Researcher: A tryptophan sits in a loop just past one of the target's helices, and the starting nanobody gathers several side chains around it. The target is a bacteriocin immunity protein from Thermoactinomycetaceae.

Target: MADFIKSREELIEVVKKLMNAEYSEEEEEKVFDLLEKTVPDFKKMMRLIYWSDRELSPEEIVEESLHYQPIITPPSSDSNE

Starting nanobody: QVQLVESGGRLVQTGGSLRLSCAASGDTSGIQQEGWFRQAPGKEREFVAAITVLVGFTYYADSVAGRFTISRDNAKNTVALQMNSLKPEDTAIYYCAAIVLDSSGRRYIYWGQGTQVTVSS

Modelled complex:
């Protein structure tokens, strides 16, 4: 069970599960906390997942959530061992 | 089918406070989130705040963070928006909204009719 979202592919999978309501109550709380600390524009991602009237794939949601930062300082690699 | 009815919008002074309420009725069992949007004249409707039903996680637009608080009363199927430190730029029609996931996994957004908030200088 990962404590961090380490890659674009992991982020896409998390978004997919949220869109499909595949998380339990305990899992969903943890996922929201992880997304909030991991995704720079978390509020935009939440709006795209839940409040968009467009049919977006998980891949498109991740891409659009990161779109505003074409010259990005990448997030620091933080790991808890 | 979900029906949403807002109440509480009125005229208030700059610096004042106001509490909006939204009652949900109908088939409310599939509601995943409830939220507030607003639309000022000549502007696009914008996100204000949302709360998740299962966990109670809240998130806010930057323009209202620290001033507005969204909360949910599960027993009454109501969601509220407490608005403090109101500014003229908060003047808008405020809409309650709900995300519903149906049994086939399709997501729908239901909207209320709106309630007018006017903040005078």
């Amino acid at each position: 069970m990962a404590d961090f979202i380490k890659s674009r592919e992991e982020l896409i999978e998390v978004v997919k599960k949220l869109m499909n309501a595949e998380y339990s109550e305990e899992e969903e709380e943890k996922v929201f906390d992880l997304l909030e600390k991991t995704v720079p524009d978390f509020k935009k991602m939440m709006r795209l997942i839940y409040w968009s009237d467009r049919e977006l794939s998980p891949e498109e949601i991740v891409e659009e959530s990161l779109h505003y930062q074409p010259i990005i300082t990448p997030p620091s690699s933080d790991s808890n061992e | 089918q979900v029906q949403l009815v807002e109440s509480g919008g009125r005229l208030v002074q700059t610096g004042g406070s106001l509490r909006l309420s939204c009652a949900a009725s109908g088939d409310t069992s599939g509601i995943q989130q409830e939220g507030w949007f607003r639309q000022a004249p000549g502007k696009e409707r914008e996100f204000v705040a949302a709360i998740t039903v299962l966990v109670g996680f809240t998130y806010y637009a930057d323009s209202v963070a620290g001033r507005f608080t969204i909360s949910r009363d599960n027993a009454k199927n109501t969601v509220a928006l407490q608005m403090n430190s109101l500014k003229p730029e908060d003047t808008a029609i405020y809409y309650c909204a709900a995300i519903v996931l149906d049994s086939s996994g399709r997501r729908y957004i239901y909207w209320g009719q709106g309630t007018q908030v006017t903040v005078s200088s």

How do they meet?

Modeller: Every structure and binding effect I describe is calculated, not measured. Numbering is sequential along each chain, with no antibody scheme. That tryptophan, Trp51, and its neighbor Tyr50 meet residues from all three CDRs. CDR2 also lies along the target's acidic Glu25, Glu28 and Glu29 and its nonpolar Phe32, Phe42 and Met46.

Researcher: Taking that nanobody as the current lead, what does L54R+Y59V+I99L do?

Modeller: It is a far poorer predicted binder. In CDR2, the new arginine gains a salt bridge to the target's Glu28, but Val59 cannot keep the tyrosine's hydrogen bond to Trp51. Framework Tyr60 also loses its backbone bond to the target's Lys43, while Leu99 in CDR3 keeps the old contacts. The lost bonds may outweigh the new charge pair.

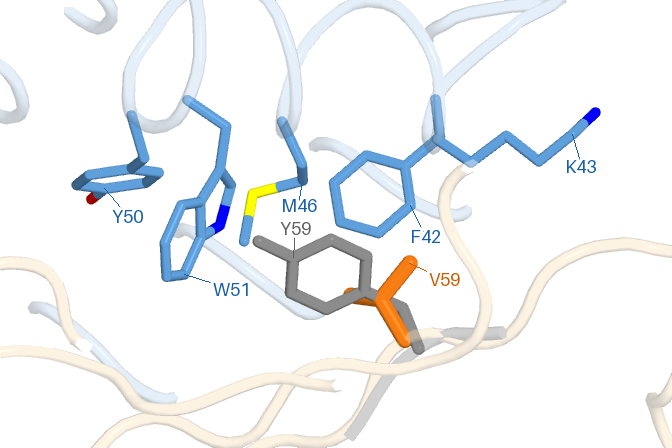
Y59V near the target's Lys43, Met46 and Trp51, with the old side chain gray, the new one orange and target residues blue. The close-ups each come from a single predicted structure, whose polar contacts are dashed; the description keeps to bonds found in a majority of the models.

Researcher: And T52F+A98P+R107Q?

Modeller: The calculation strongly disfavors it and finds no reliable placement. In the current lead, Thr52 rests on the target's Phe32, Ala98 grazes Trp51, and Arg107 of CDR3 hydrogen-bonds to the Tyr50 backbone. Added bulk, a constrained backbone or the shorter side chain at 107 could each be responsible.

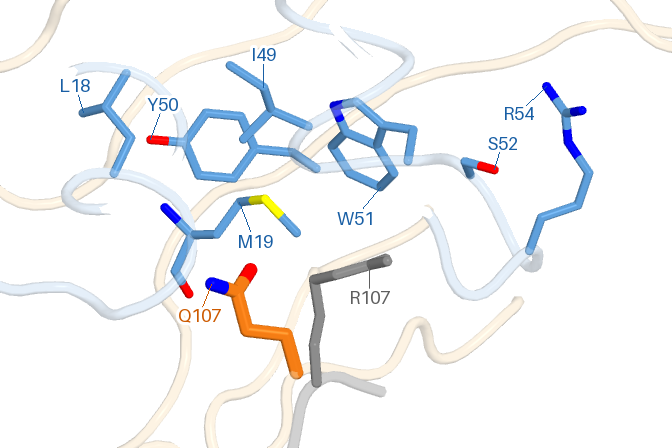
R107Q overlaid on the earlier pose, near the target's Ile49, Tyr50 and Trp51.

Researcher: What about G35E+Y59T+I99L?

Modeller: This variant is a much poorer predicted binder, with no dependable pose. Gly35 of CDR1 lies just within reach of the target's Trp51, so glutamate may put bulk and charge against that ring. The tyrosine that bonds to it is also gone.

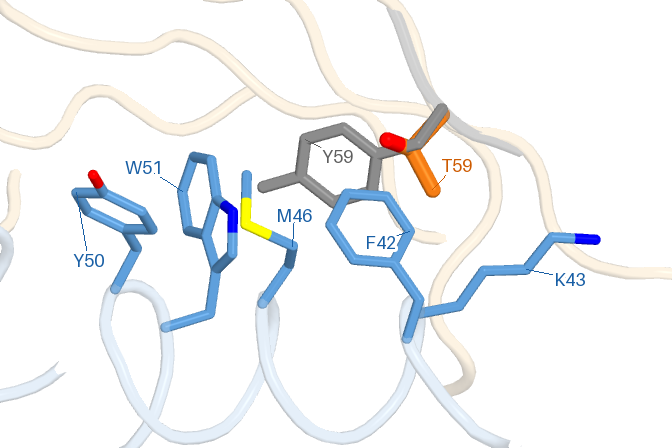
Y59T overlaid on the earlier pose, near the target's Met46 and Trp51.

Researcher: How does G35W+T52I+V55H fare?

Modeller: It is heavily disfavored, and its position on the target is uncertain. The original residues sit by the target's Trp51, Phe32 and the Glu28–Glu29 pair, respectively. Every replacement is larger, so crowding is plausible.

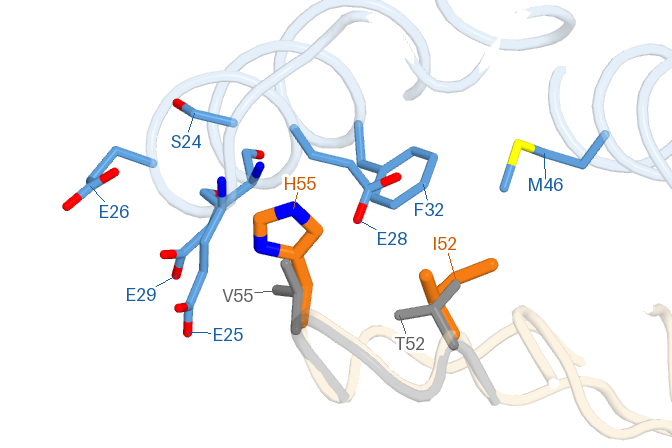
V55H and T52I overlaid on the earlier pose, near the target's Glu28, Glu29 and Phe32.

Researcher: And F57M+Y59F+L101Q?

Modeller: Predicted binding is far poorer, without a trustworthy complex. Methionine replaces the CDR2 ring that lies against the target's Phe32 and Phe42, and Phe59 lacks the hydroxyl for bonding to Trp51. Leu101 in CDR3 only brushes the target's Ala21, so I suspect the CDR2 mutations more.

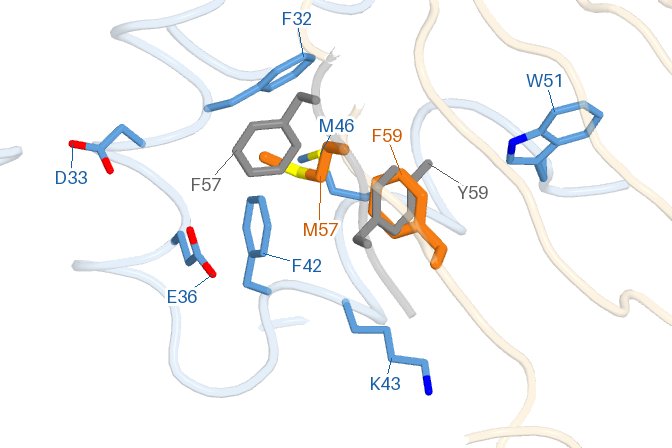
F57M and Y59F near the target's Phe32, Phe42, Met46 and Trp51.

Researcher: What happens with Q33R+F57W+I99G?

Modeller: The calculation disfavors it by a wide margin and settles on no clear pose. Gln33 in CDR1 and Ile99 both touch the target's Tyr50 and Trp51. Arginine brings charge there, glycine removes packing, and tryptophan may be too large beside the target's Phe32.

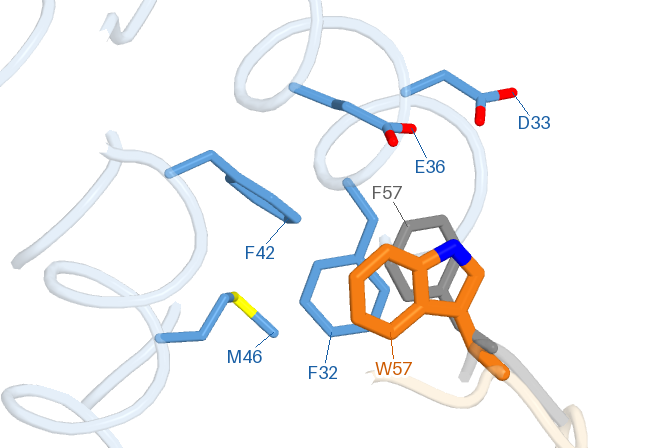
F57W near the target's Phe32, Glu36 and Phe42.

Researcher: And Y59H+R106K?

Modeller: That is a far poorer predicted binder. His59 still touches the target's Met46, but the hydrogen bonds to Trp51 and Lys43 disappear. In CDR3, Arg106 only skims the target's Glu55, and lysine makes no lasting contact, so nothing appears to compensate.

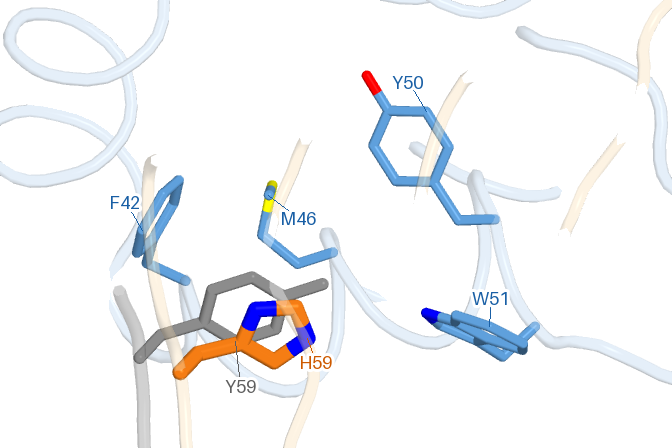
Y59H near the target's Met46 and Trp51.

Researcher: What does Q33L+I109V give?

Modeller: A strongly disfavored variant. Leu33 trades glutamine's hydrogen bond to the target's Trp51 for nonpolar contact with it, and Val109 in CDR3 still reaches that ring. The nanobody's Phe57 gains contact with Glu36, while its Phe47 leaves Arg47 and its Ala50 leaves Trp51. These shifts do not clearly explain so large a drop.

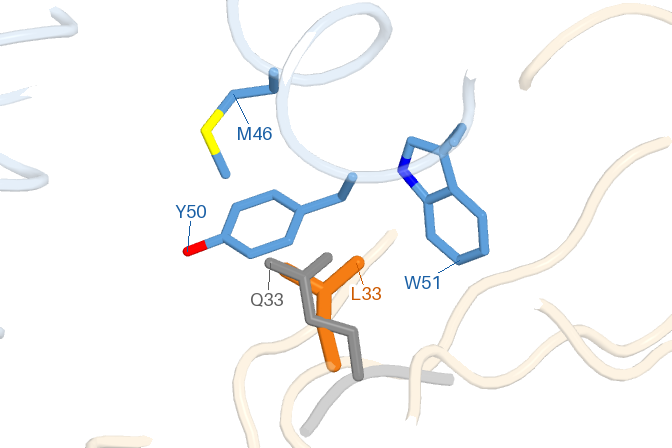
Q33L near the target's Tyr50 and Trp51.

Researcher: How about A50P+L54F+I109P?

Modeller: Again, a much poorer predicted binder. In CDR2, Pro50 and Phe54 merely keep the existing contacts with the target's Trp51 and Glu25. Pro109 loses isoleucine's hold on Trp51, and either proline could strain the backbone.

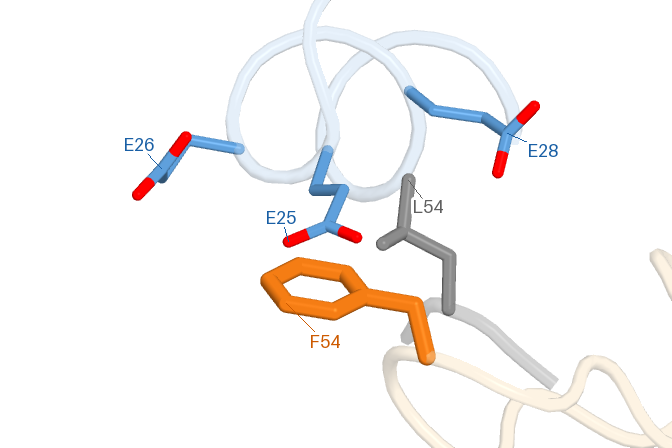
L54F near the target's Glu25 and Glu28.

Researcher: And A50S+R107T?

Modeller: The calculation strongly disfavors the pair and cannot place the nanobody with confidence. Serine puts a hydroxyl where alanine touches the target's Trp51. Threonine is probably too short to reproduce arginine's packing and backbone bond at Tyr50.

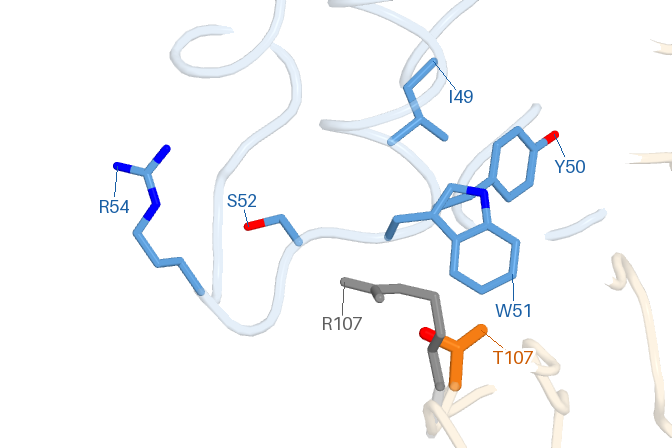
R107T overlaid on the earlier pose, near the target's Tyr50 and Trp51.

Researcher: What about Q33L+V55S+R106K?

Modeller: It is a far better predicted binder and becomes the current lead. Where valine only rests against the target's Glu28 and Glu29, Ser55 adds side-chain and backbone hydrogen bonds to Glu28. Lys106 forms a salt bridge with the target's Glu55, and Leu33 lies against Tyr50 and Trp51. Small polar serine plausibly suits the acidic helix. Still, Q33L and R106K each appear in a disfavored variant too, and V55S is never tested alone, so the credit belongs to the combination.

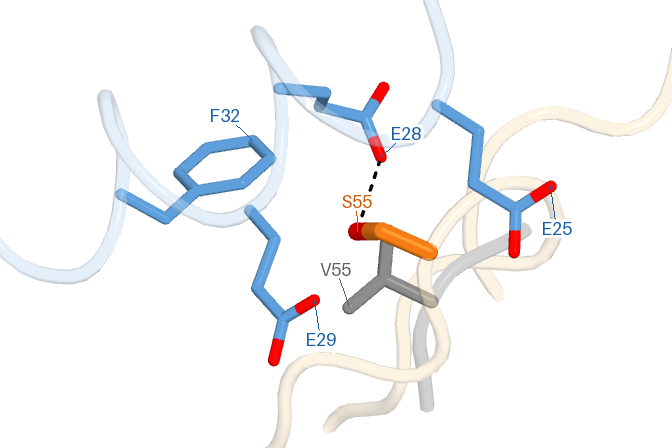
V55S near the target's Glu25, Glu28 and Glu29.

Researcher: From that lead, what does Q32L+F57E do?

Modeller: It is heavily disfavored. Phe57 spans the target's Phe32, Asp33, Glu36 and Phe42, whereas glutamate keeps only Phe32 of these and brings its negative charge close to Glu29. Lost packing and repulsion probably outweigh the contact that Leu32 in CDR1 makes with the target's Ala21.

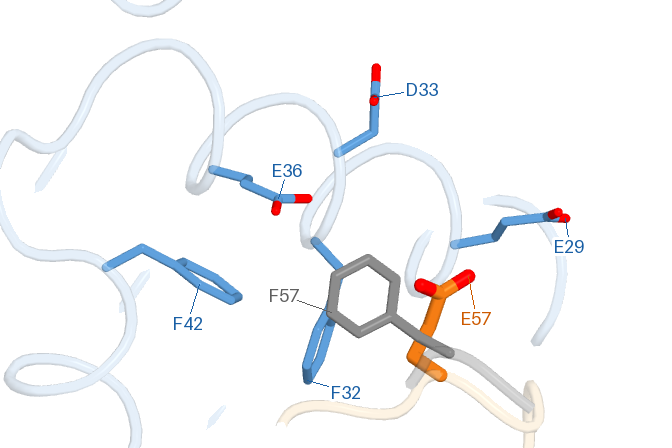
F57E near the target's Glu29, Phe32 and Phe42.

Researcher: And L33W+G35I+F57V?

Modeller: This is a far poorer predicted binder, with no reliable arrangement. Two larger side chains may crowd the target's Trp51, while valine removes the ring that covers Phe32 and Phe42.

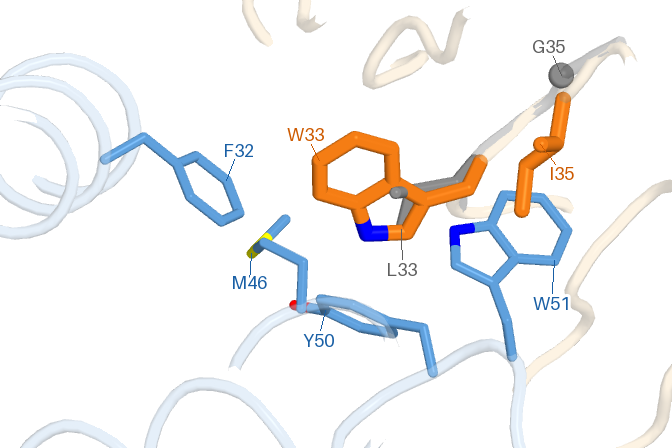
L33W and G35I overlaid on the earlier pose, near the target's Tyr50 and Trp51.

Researcher: What of G35L+F57V?

Modeller: The calculation strongly disfavors it. Leu35 does reach the target's Trp51, but the nanobody's Ala97 loses contact with that ring and Tyr59 loses its bond to it, suggesting that leucine disturbs the fit. Val57 touches only the target's Glu29, abandoning the aromatic patch.

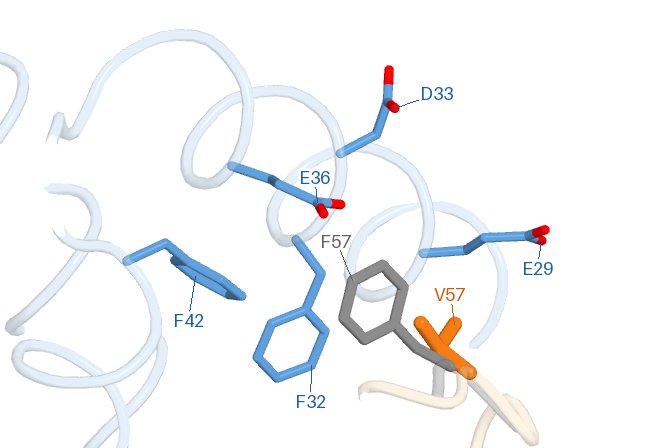
F57V near the target's Glu29, Phe32 and Phe42.

Researcher: And L33V+Y59R+I109Y?

Modeller: Predicted binding is much poorer, and the pose is unresolved. All three original residues meet the target's Trp51, so its surroundings change at once. Arginine might also be repelled by the target's nearby Lys43.

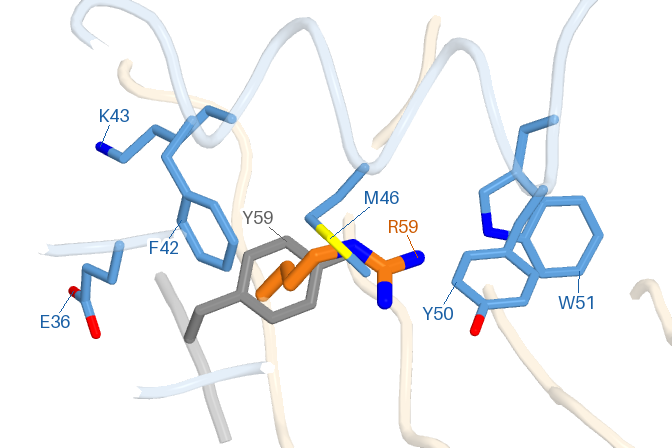
Y59R near the target's Phe42, Lys43, Met46 and Trp51.

Researcher: How does L54N+Y59I+L101I compare?

Modeller: It is about level in the calculation, so the current lead stays. Asn54 adds hydrogen bonds to the target's Glu28 and Tyr23 backbone, and Ile101 shifts from Asn20 to Met19 and Tyr50. Ile59 keeps the target's Met46 but loses Phe42 and the bond to Trp51. Gains and losses may cancel, and the tyrosine is evidently replaceable in this setting.

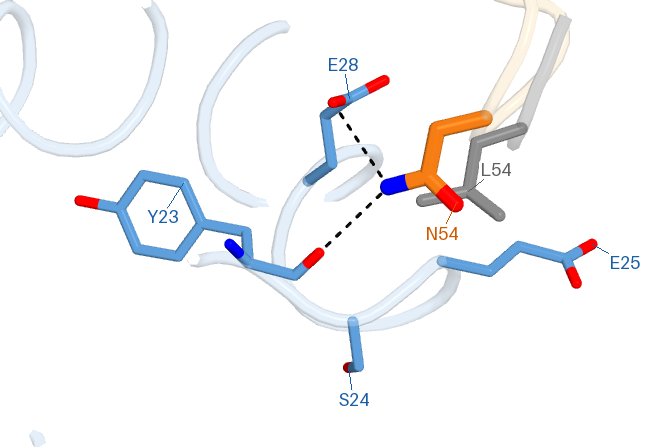
L54N near the target's Tyr23, Glu25 and Glu28.

Researcher: And T52S+I99S?

Modeller: This is a better predicted binder, and both mutations enter the current lead. The nanobody's Ser52 keeps threonine's hydrogen bond to Glu28, though it no longer touches Phe32. Ser99 retains contact with the target's Tyr50 and Trp51 and adds a bond to the Tyr50 backbone. Gln32 now reaches Tyr50 too. Smaller side chains may let the loops settle closer, but the two effects cannot be separated.

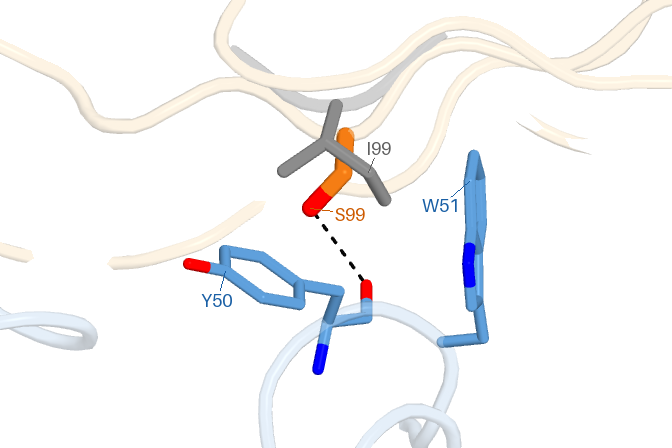
I99S near the target's Tyr50 and Trp51.

Researcher: What does S52A+I109V do to that lead?

Modeller: The calculation shows no real preference, and the lead is kept. Ala52 exchanges the hydrogen bond to the target's Glu28 for contact with Phe32. Val109 holds Trp51 but no longer reaches the target's Ser52. Neither lost contact seems essential.

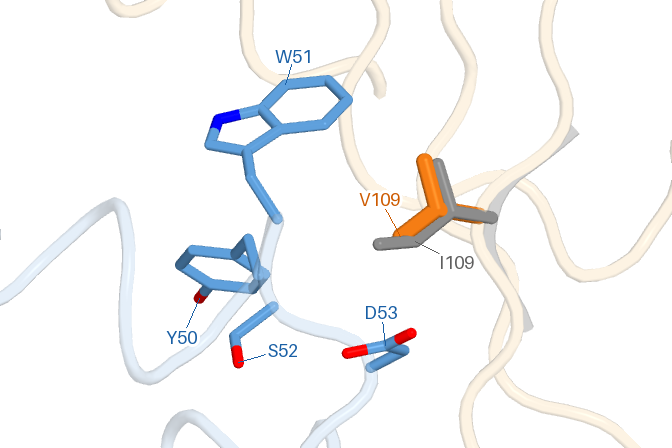
I109V near the target's Trp51 and Ser52.

Researcher: And S55I+I109R?

Modeller: It is a poorer predicted binder. Arg109 gains a salt bridge with the target's Asp53, and Ile55 adds contact with Phe32. However, the hydrogen bonds to Glu28 from nanobody positions 55 and 52 vanish, which probably costs more than those gains repay.

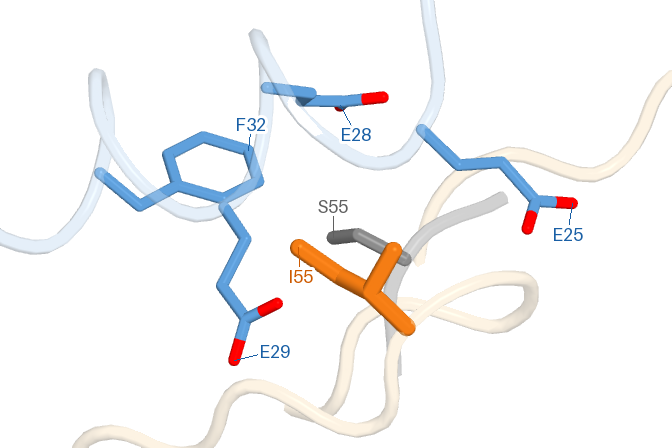
S55I near the target's Glu28, Glu29 and Phe32.

Researcher: Which design comes out best overall?

Modeller: The one carrying Q33L+T52S+V55S+I99S+R106K. It is a far better predicted binder than the start, and its interface is modelled with confidence.

Final nanobody: QVQLVESGGRLVQTGGSLRLSCAASGDTSGIQLEGWFRQAPGKEREFVAAISVLSGFTYYADSVAGRFTISRDNAKNTVALQMNSLKPEDTAIYYCAASVLDSSGKRYIYWGQGTQVTVSS

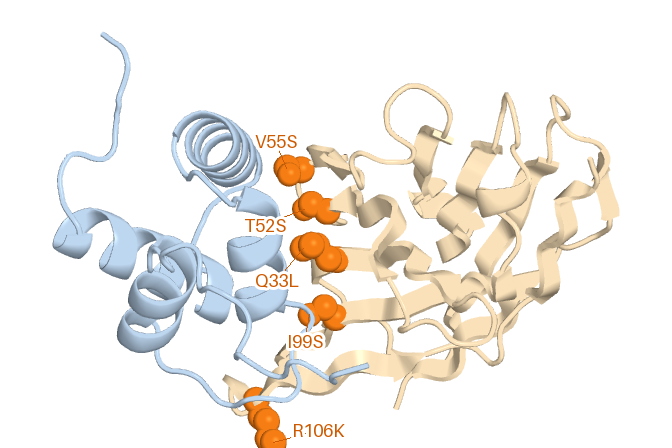
The whole final complex, with the target pale blue, the nanobody pale orange and side chains that differ from the start as orange spheres.

Researcher: So what does this target want from a binder?

Modeller: The predictions favor a close, mostly nonpolar fit around its Tyr50 and Trp51, supplied by the nanobody's Leu33, Phe37, Ala97 and Ile109. Ser99 and Arg107 add hydrogen bonds to the target's backbone there. Against its Phe32, Phe42 and Met46, they favor Phe57 and Tyr59, although isoleucine at 59 is tolerated in one combination.

Along the acidic helix, they favor small side chains at nanobody positions 52 and 55, with serine at 55 hydrogen-bonding to Glu28. At the edges, the nanobody's Asp62 and Lys106 pair with the target's Lys43 and Glu55.

Every variant that enlarges Gly35, replaces Phe57, shortens Arg107 or introduces proline is disfavored, though always alongside other mutations. The predictions therefore advise against those moves, especially a negative charge at 57 near Glu29, and against trading the hydrogen bonds at Glu28 for a salt bridge elsewhere.